# A minibinder against the strand edge and helices of an Mrr domain

The binder covered an exposed β-strand and the neighbouring helices of a bacterial type IV restriction endonuclease Mrr domain-containing protein. This surface offered backbone hydrogen bonds, nonpolar patches and several glutamates.

Target sequence: MGFEPPRLCVQVKSGNDPVDVKVLRELQGVMKNFGAESGLLVSWGGFKPTVISEGRRLFFEIRLWDSGNLIEAVLNHYDELPAELQAELPLKRVWALVLQE

Starting binder, 68 residues: MSVSRAEIERQLRRELDEAAAEGRVTGEVRIDLDDGTLRFVVTGPGAIEFVQKLVTLYILEAARRRRQ

The predicted pose of the binder on its target:
């Protein structure tokens, strides 16, 4: 047993369709191939119910991130993004006055 | 201005090279952008922060492409 930091396998699906269980199994296979103990499956389109159920069973091995998690990560790390990306992000401060008084 | 697939791969590779040079990550990175899939394996003291950054970069490009 080594004292090296654990390996993390990440698989990201950027499409709008919910990920099905085949994609989860693909990540598990990649984890075995690289000897990784941790996995992160990211899907902009979310996950089918069967994947969510499996994710609860596999919680200590594989984490699931949907679009809400991704948006939160962007907001939390916006100032750390390269300036080029900040210029291209659709995020803007929105200041709205309510003037019906 | 839209960002091509090749430019995104170069940006992701540059981020990896910078993180590795700074000792924040190690390991193999395989970037495959077909079918809207990004896949990679990392380790190291900065791996989580690197993952967050790389995923953010990739998802933002995918969002732009969906609007076209």

The binder's second strand paired with the target's Leu8, Val10 and Val12, while its second helix lay across target Trp44, Leu70, Val74 and Leu85. All structures and binding effects here were computed, and none was measured. Each trial introduced mutations into the best design so far and was compared with it.

## Trial 1: arginine 14 to glutamine, leucine 38 to phenylalanine, phenylalanine 40 to glycine

Predicted affinity was much lower, and no reliable pose emerged. Binder Leu38 and Phe40 had packed against target Val12 and Val10 and paired with their backbones. Glycine probably cost both packing and strand rigidity. Binder Arg14 had made no steady contact.

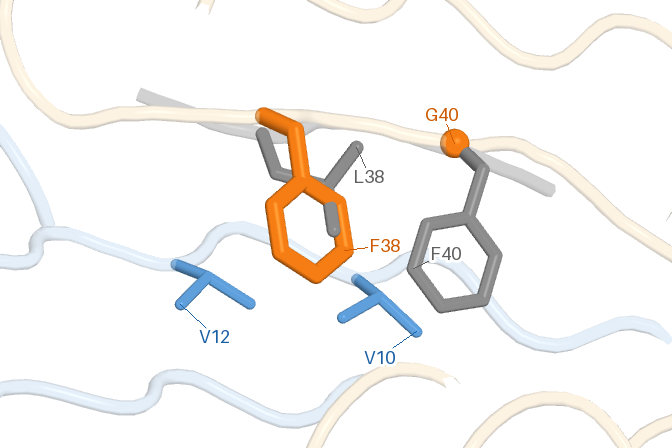
Leucine 38 to phenylalanine and phenylalanine 40 to glycine near target Val10 and Val12, with old side chains gray, new ones orange and target residues blue. Dashes in these pictures mark polar contacts in a single prediction; the text counts only contacts that most of the models share.

## Trial 2: threonine 43 to tryptophan, isoleucine 59 to valine, arginine 66 to tyrosine

Predicted affinity was lower, and the binder's placement was uncertain. Its Thr43 and Arg66 had hydrogen-bonded to target backbone, and its Ile59 had nestled among target Val12, Ser14, Trp44 and Leu70. The shorter valine may have underfilled that site.

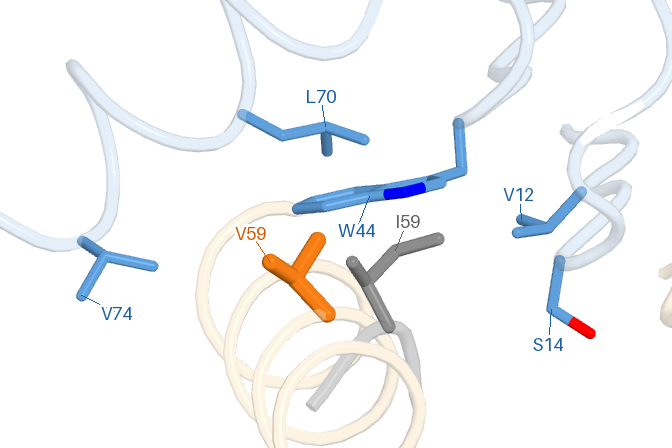
Isoleucine 59 to valine beside target Val12, Trp44 and Leu70.

## Trial 3: glutamate 28 to serine, leucine 38 to tyrosine, valine 42 to glutamate

These mutations gave much lower predicted affinity and no dependable model. Binder Glu28 had touched target Phe34, and binder Val42 had paired with target Leu8. A bulky ring and a charge plausibly disturbed the pairing strand.

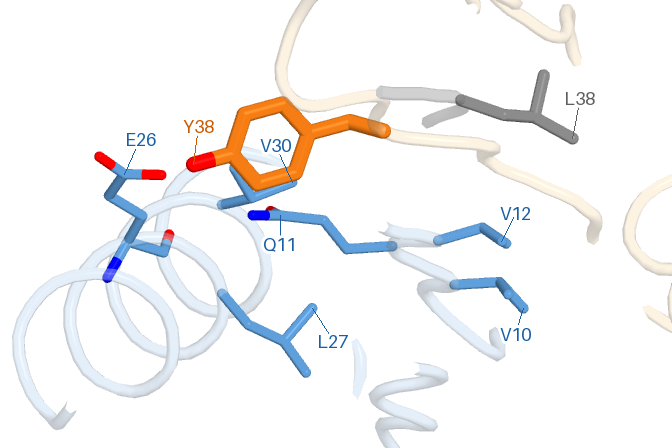
Leucine 38 to tyrosine, overlaid on the earlier pose, near target Val10, Val12 and Val30.

## Trial 4: leucine 38 to isoleucine, phenylalanine 40 to glutamine, tyrosine 58 to glutamate

Predicted affinity was far lower, with the pose unresolved. All three binder positions had rested on target Val10 or Val12, nonpolar neighbours that likely suited glutamine and glutamate poorly.

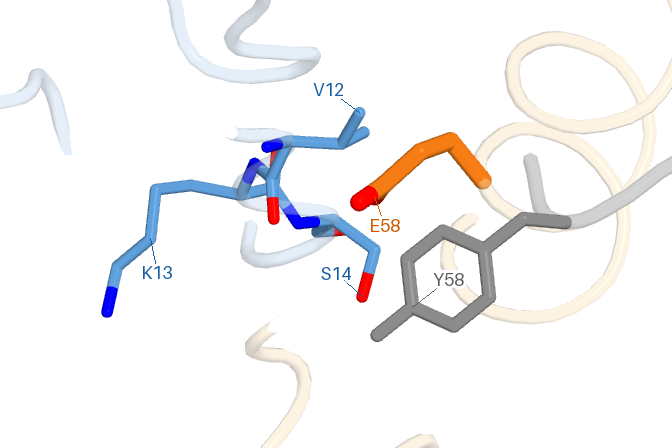
Tyrosine 58 to glutamate, overlaid on the earlier pose, near target Val12, Lys13 and Ser14.

## Trial 5: aspartate 35 to valine, phenylalanine 40 to lysine, threonine 43 to tryptophan

The variant had much lower predicted affinity and could not be placed reliably. Binder Asp35 had only grazed target Lys13. Likelier liabilities were a charge facing target Val10 and the loss of threonine's hydroxyl near target Pro5 and Pro6.

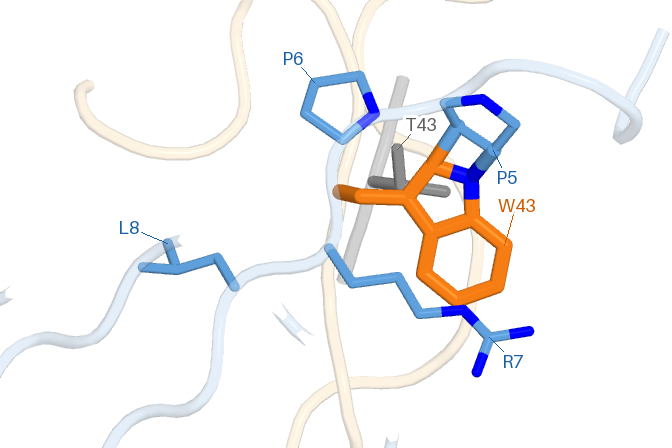
Threonine 43 to tryptophan beside target Pro5, Pro6 and Arg7.

## Trial 6: isoleucine 48 to glutamate, glutamine 52 to threonine, isoleucine 59 to tyrosine

Predicted affinity was higher, and all three mutations were carried forward. Binder Tyr59 kept isoleucine's contacts, reached target Lys13 and Val42, and hydrogen-bonded to the backbone of target Lys13 and Trp44. The site apparently suited a large ring with a polar tip. Binder Thr52 gave up a hydrogen bond to target His77 but gained packing on target Ala73 and Val74, while position 48 stayed peripheral.

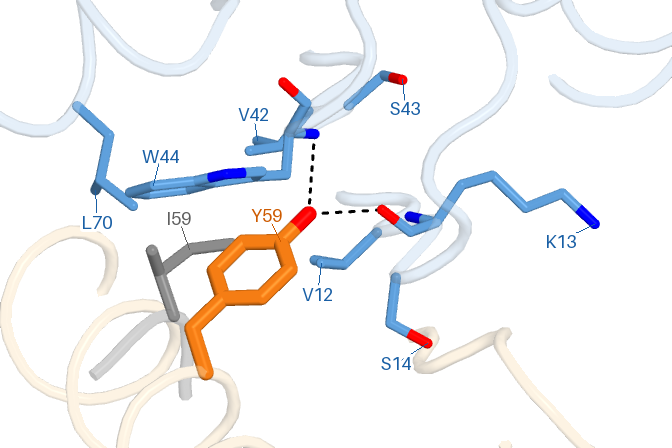
Isoleucine 59 to tyrosine among target Val12, Lys13, Val42, Trp44 and Leu70.

## Trial 7: glutamine 11 to arginine, arginine 30 to tyrosine, glycine 36 to aspartate

This set gave higher predicted affinity and became the best design so far. Where glutamine had merely brushed target Glu84, binder Arg11 formed salt bridges with it and Glu88. Binder Asp36 added one to target Lys13, and binder Tyr30 retained the contact with target Phe34. Charge complementarity was a plausible explanation.

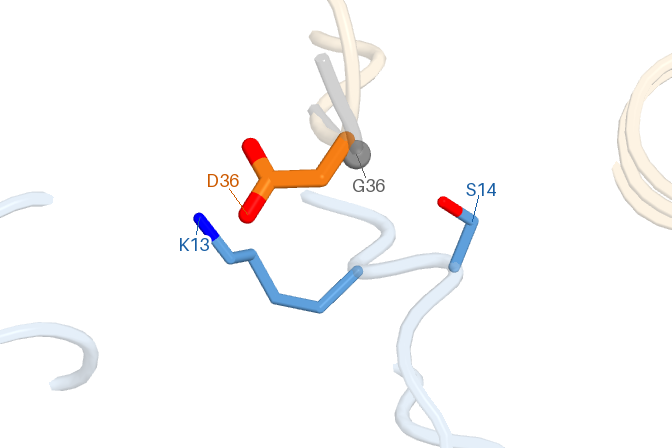
Glycine 36 to aspartate beside target Lys13 and Ser14.

## Trial 8: leucine 38 to arginine, valine 41 to lysine, glutamate 48 to glutamine

Predicted affinity was much lower, and no convincing complex was modelled. Binder Leu38 had lain against target Val12, and binder Val41 against target Arg7, Cys9 and Phe34. Positive charges probably fitted badly in these largely nonpolar surroundings.

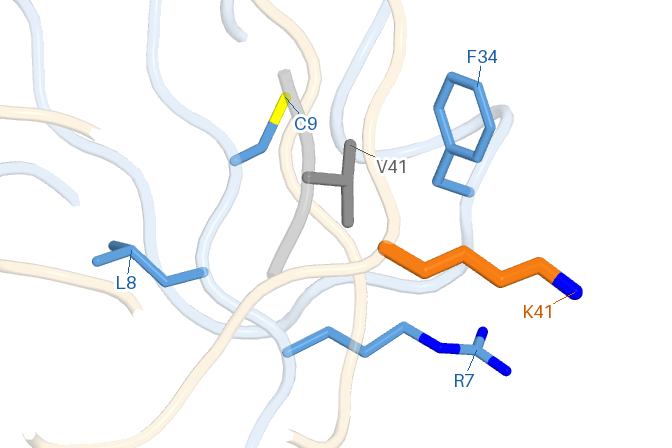
Valine 41 to lysine, overlaid on the earlier pose, near target Arg7, Cys9 and Phe34.

## Trial 9: lysine 53 to arginine, leucine 57 to isoleucine, leucine 60 to arginine

Predicted affinity was higher, so these mutations were kept. Binder Arg60 exchanged leucine's contact with target Leu89 for one with Leu85 and a salt bridge to Glu88. Binder Arg53 added a hydrogen bond to the target's Glu80 backbone, and binder Ile57 still touched target Leu85. Arginine's hydrocarbon stem and charged tip seemed to match this greasy yet acidic patch.

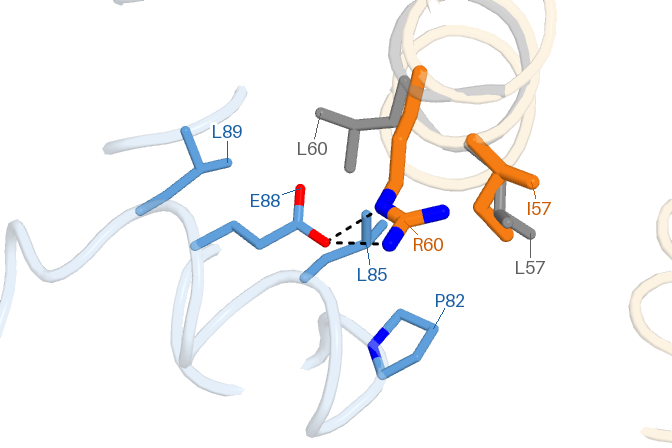
Leucine 60 to arginine and leucine 57 to isoleucine near target Leu85, Glu88 and Leu89.

## Trial 10: arginine 39 to leucine, arginine 53 to lysine, valine 55 to arginine

The result was far lower predicted affinity and an indeterminate pose. Leucine could not reproduce binder Arg39's bonds to target Gln11 and Glu26. Binder Val55 had sat against target Val12 and Leu70, where arginine probably buried a charge.

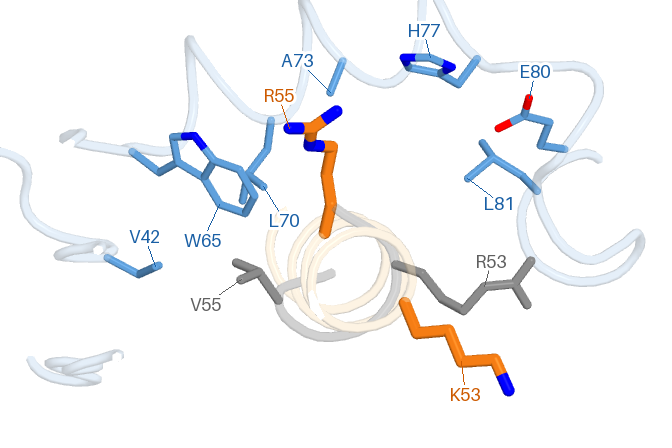
Valine 55 to arginine and arginine 53 to lysine near target Val42, Leu70 and Glu80.

## Trial 11: glycine 44 to proline, arginine 53 to proline, isoleucine 57 to tyrosine

Predicted affinity was much lower. Binder Pro53 lost the hydrogen bond to target Glu80, Tyr57 only skimmed target Leu85, and binder Thr43 lost its bond to target Pro6. The prolines may have strained the binder's loop and helix.

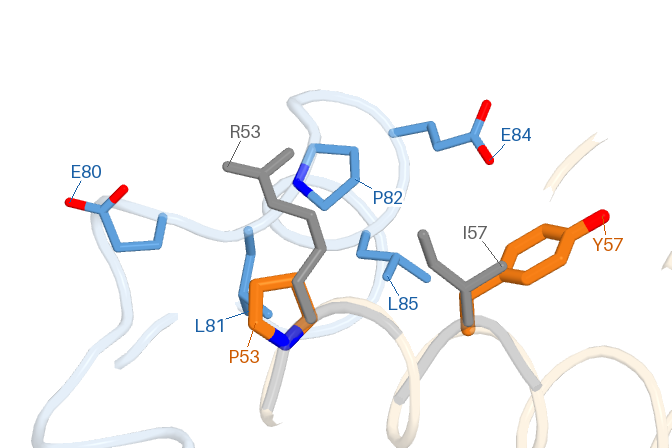
Arginine 53 to proline and isoleucine 57 to tyrosine near target Glu80, Leu81 and Leu85.

## Trial 12: arginine 39 to threonine, glutamate 49 to aspartate, glutamate 61 to leucine

This variant had lower predicted affinity. Binder Thr39 kept a hydrogen bond to target Gln11 but lost the salt bridge to target Glu26, presumably for want of charge and reach. Binder Asp49 gained a bond to target His77 yet remained near the like-charged Glu80. Position 61 made no lasting contact either way.

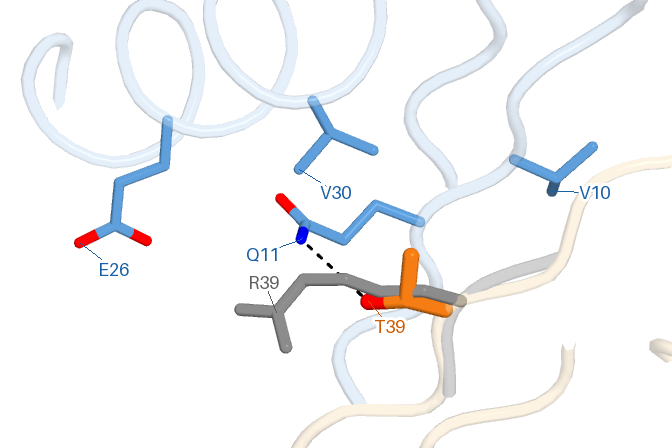
Arginine 39 to threonine near target Gln11, Glu26 and Val30.

## Trial 13: arginine 39 to threonine, glycine 44 to proline, tyrosine 58 to alanine

Predicted affinity was far lower. The bridge to target Glu26 vanished again, binder Ala58 no longer reached target Ser14, and binder Leu38 lost its packing on target Val12. Binder Pro44 had now featured in two large declines, suggesting, without isolating the effect, that the loop needed glycine's flexibility.

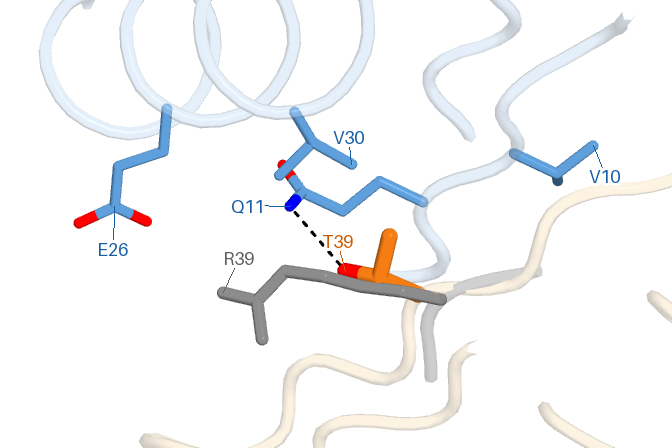
Arginine 39 to threonine beside target Val10, Gln11 and Glu26.

## Trial 14: tyrosine 30 to arginine, threonine 52 to glutamine, tyrosine 59 to leucine

These changes yielded lower predicted affinity. Binder Leu59 touched only target Val12 and Ser14, forfeiting tyrosine's hydrogen bonds and wider packing, a likely contributor. Binder Gln52 met target Trp65 instead of Ala73, Val74 and His77, while binder Arg30 still contacted target Phe34.

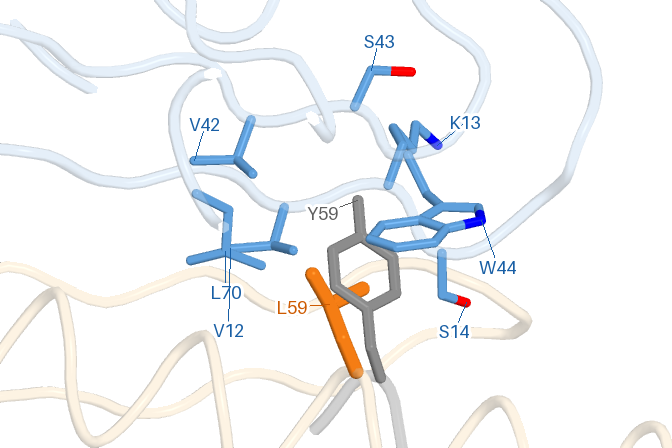
Tyrosine 59 to leucine among target Val12, Ser14, Trp44 and Leu70.

## Trial 15: threonine 37 to serine, glutamate 48 to glutamine, arginine 53 to phenylalanine

Predicted affinity was lower. Binder Ser37 lost threonine's hydrogen bond to target Lys13, and Gln48 left target His77. Binder Phe53 spread over target Leu81, Pro82 and Leu85 but could not bond to Glu80. The extra packing apparently failed to offset these losses.

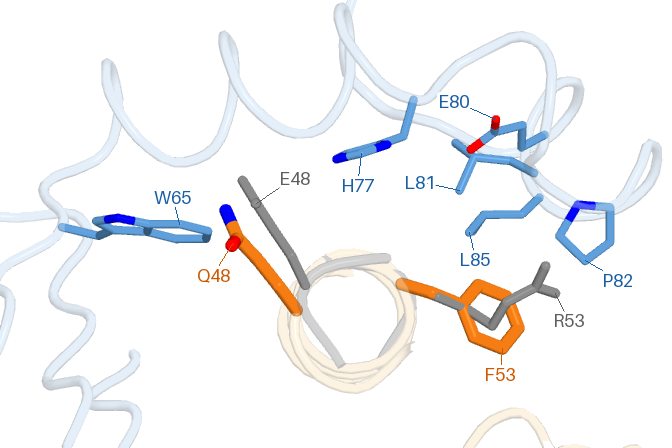
Arginine 53 to phenylalanine and glutamate 48 to glutamine near target His77, Glu80 and Pro82.

## Trial 16: tyrosine 30 to arginine, tyrosine 59 to phenylalanine, arginine 60 to leucine

Lower predicted affinity followed. Binder Phe59 preserved tyrosine's packing but not its hydrogen bonds, hinting that the hydroxyl mattered. However, binder Leu60 also lost the bridge to target Glu88, and Arg30 scarcely reached target Phe34.

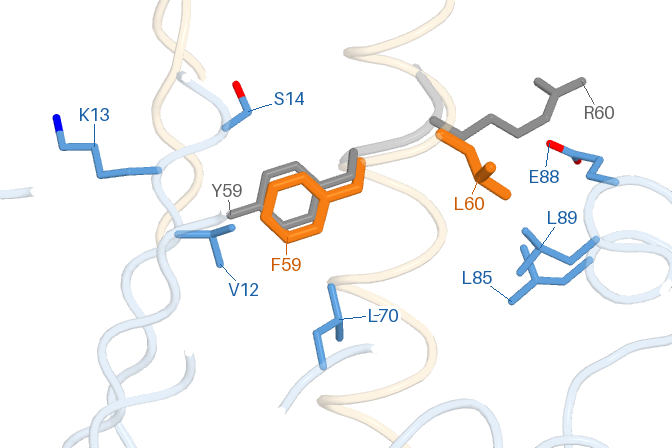
Tyrosine 59 to phenylalanine and arginine 60 to leucine near target Lys13, Leu70 and Glu88.

## Trial 17: arginine 39 to threonine, glutamate 49 to aspartate, arginine 53 to proline

Predicted affinity was lower. The binder lost its bridge to target Glu26 and its hydrogen bond to Glu80, and its Asp49 made no stable contact. Bridges from binder Arg11 and Arg14 to target Glu88 and Glu84 seemingly did not compensate.

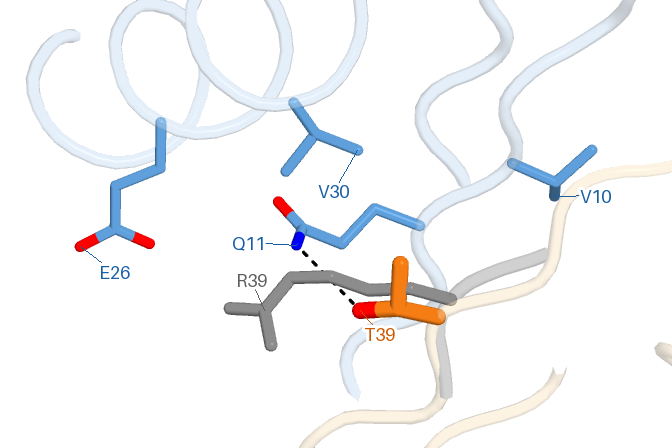
Arginine 39 to threonine alongside target Gln11 and Glu26.

## Trial 18: threonine 43 to leucine, glutamate 48 to aspartate, arginine 60 to lysine

The variant showed lower predicted affinity. Binder Lys60 retained arginine's contacts, so these did not explain the decline. Binder Leu43 lost threonine's hydrogen bonds to target Pro5 and Pro6, a possible cause, and Asp48 hardly reached target His77.

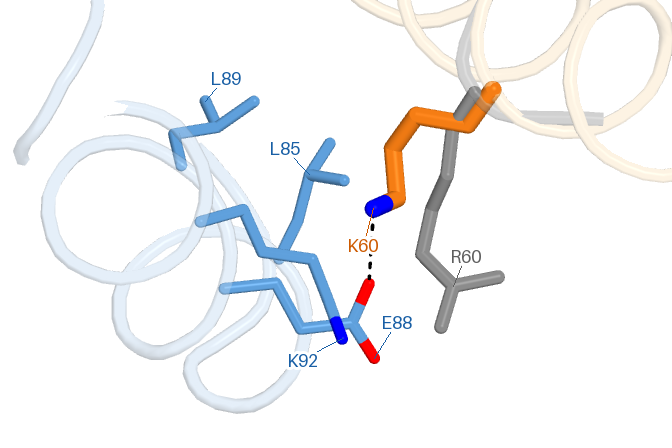
Arginine 60 to lysine near target Leu85, Glu88 and Leu89.

## What the predictions favored

The best design combined the mutations of trials 6, 7 and 9. Its predicted affinity was much higher than the starting binder's, and its interface was modelled with confidence.

Final binder: MSVSRAEIERRLRRELDEAAAEGRVTGEVYIDLDDDTLRFVVTGPGAEEFVTRLVTIYYREAARRRRQ

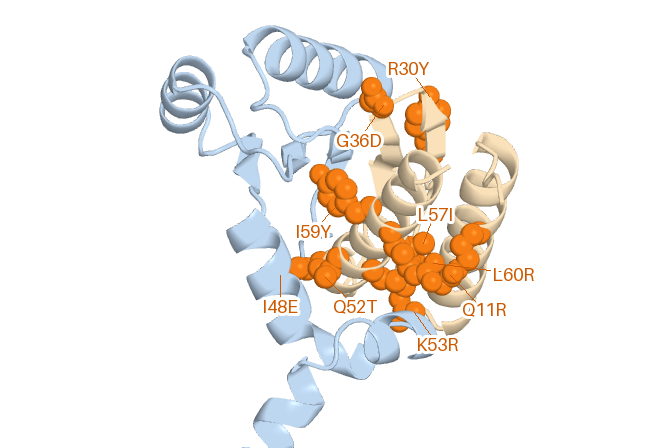
The whole final complex, with the target pale blue, the binder pale orange and side chains differing from the start as orange spheres.

Because mutations came in groups, individual preferences remained inferences. The predictions favored a paired binder strand with nonpolar Leu38, Phe40, Val41 and Val42, bordered by hydrogen-bonding Thr37 and Thr43, and with Arg39 reaching target Glu26. In the binder's second helix, they favored compact Thr52 and Val55, aromatic Tyr58, and Tyr59 to combine packing with hydrogen bonds to target backbone. Binder arginines at 11, 53 and 60 suited the target's acidic stretch from Glu80 to Glu88.

They disfavored charged side chains at binder positions 38, 40, 41, 42 and 55, prolines at 44 and 53, smaller residues at 58 and 59, and mutations that removed the polar contacts around the nonpolar core.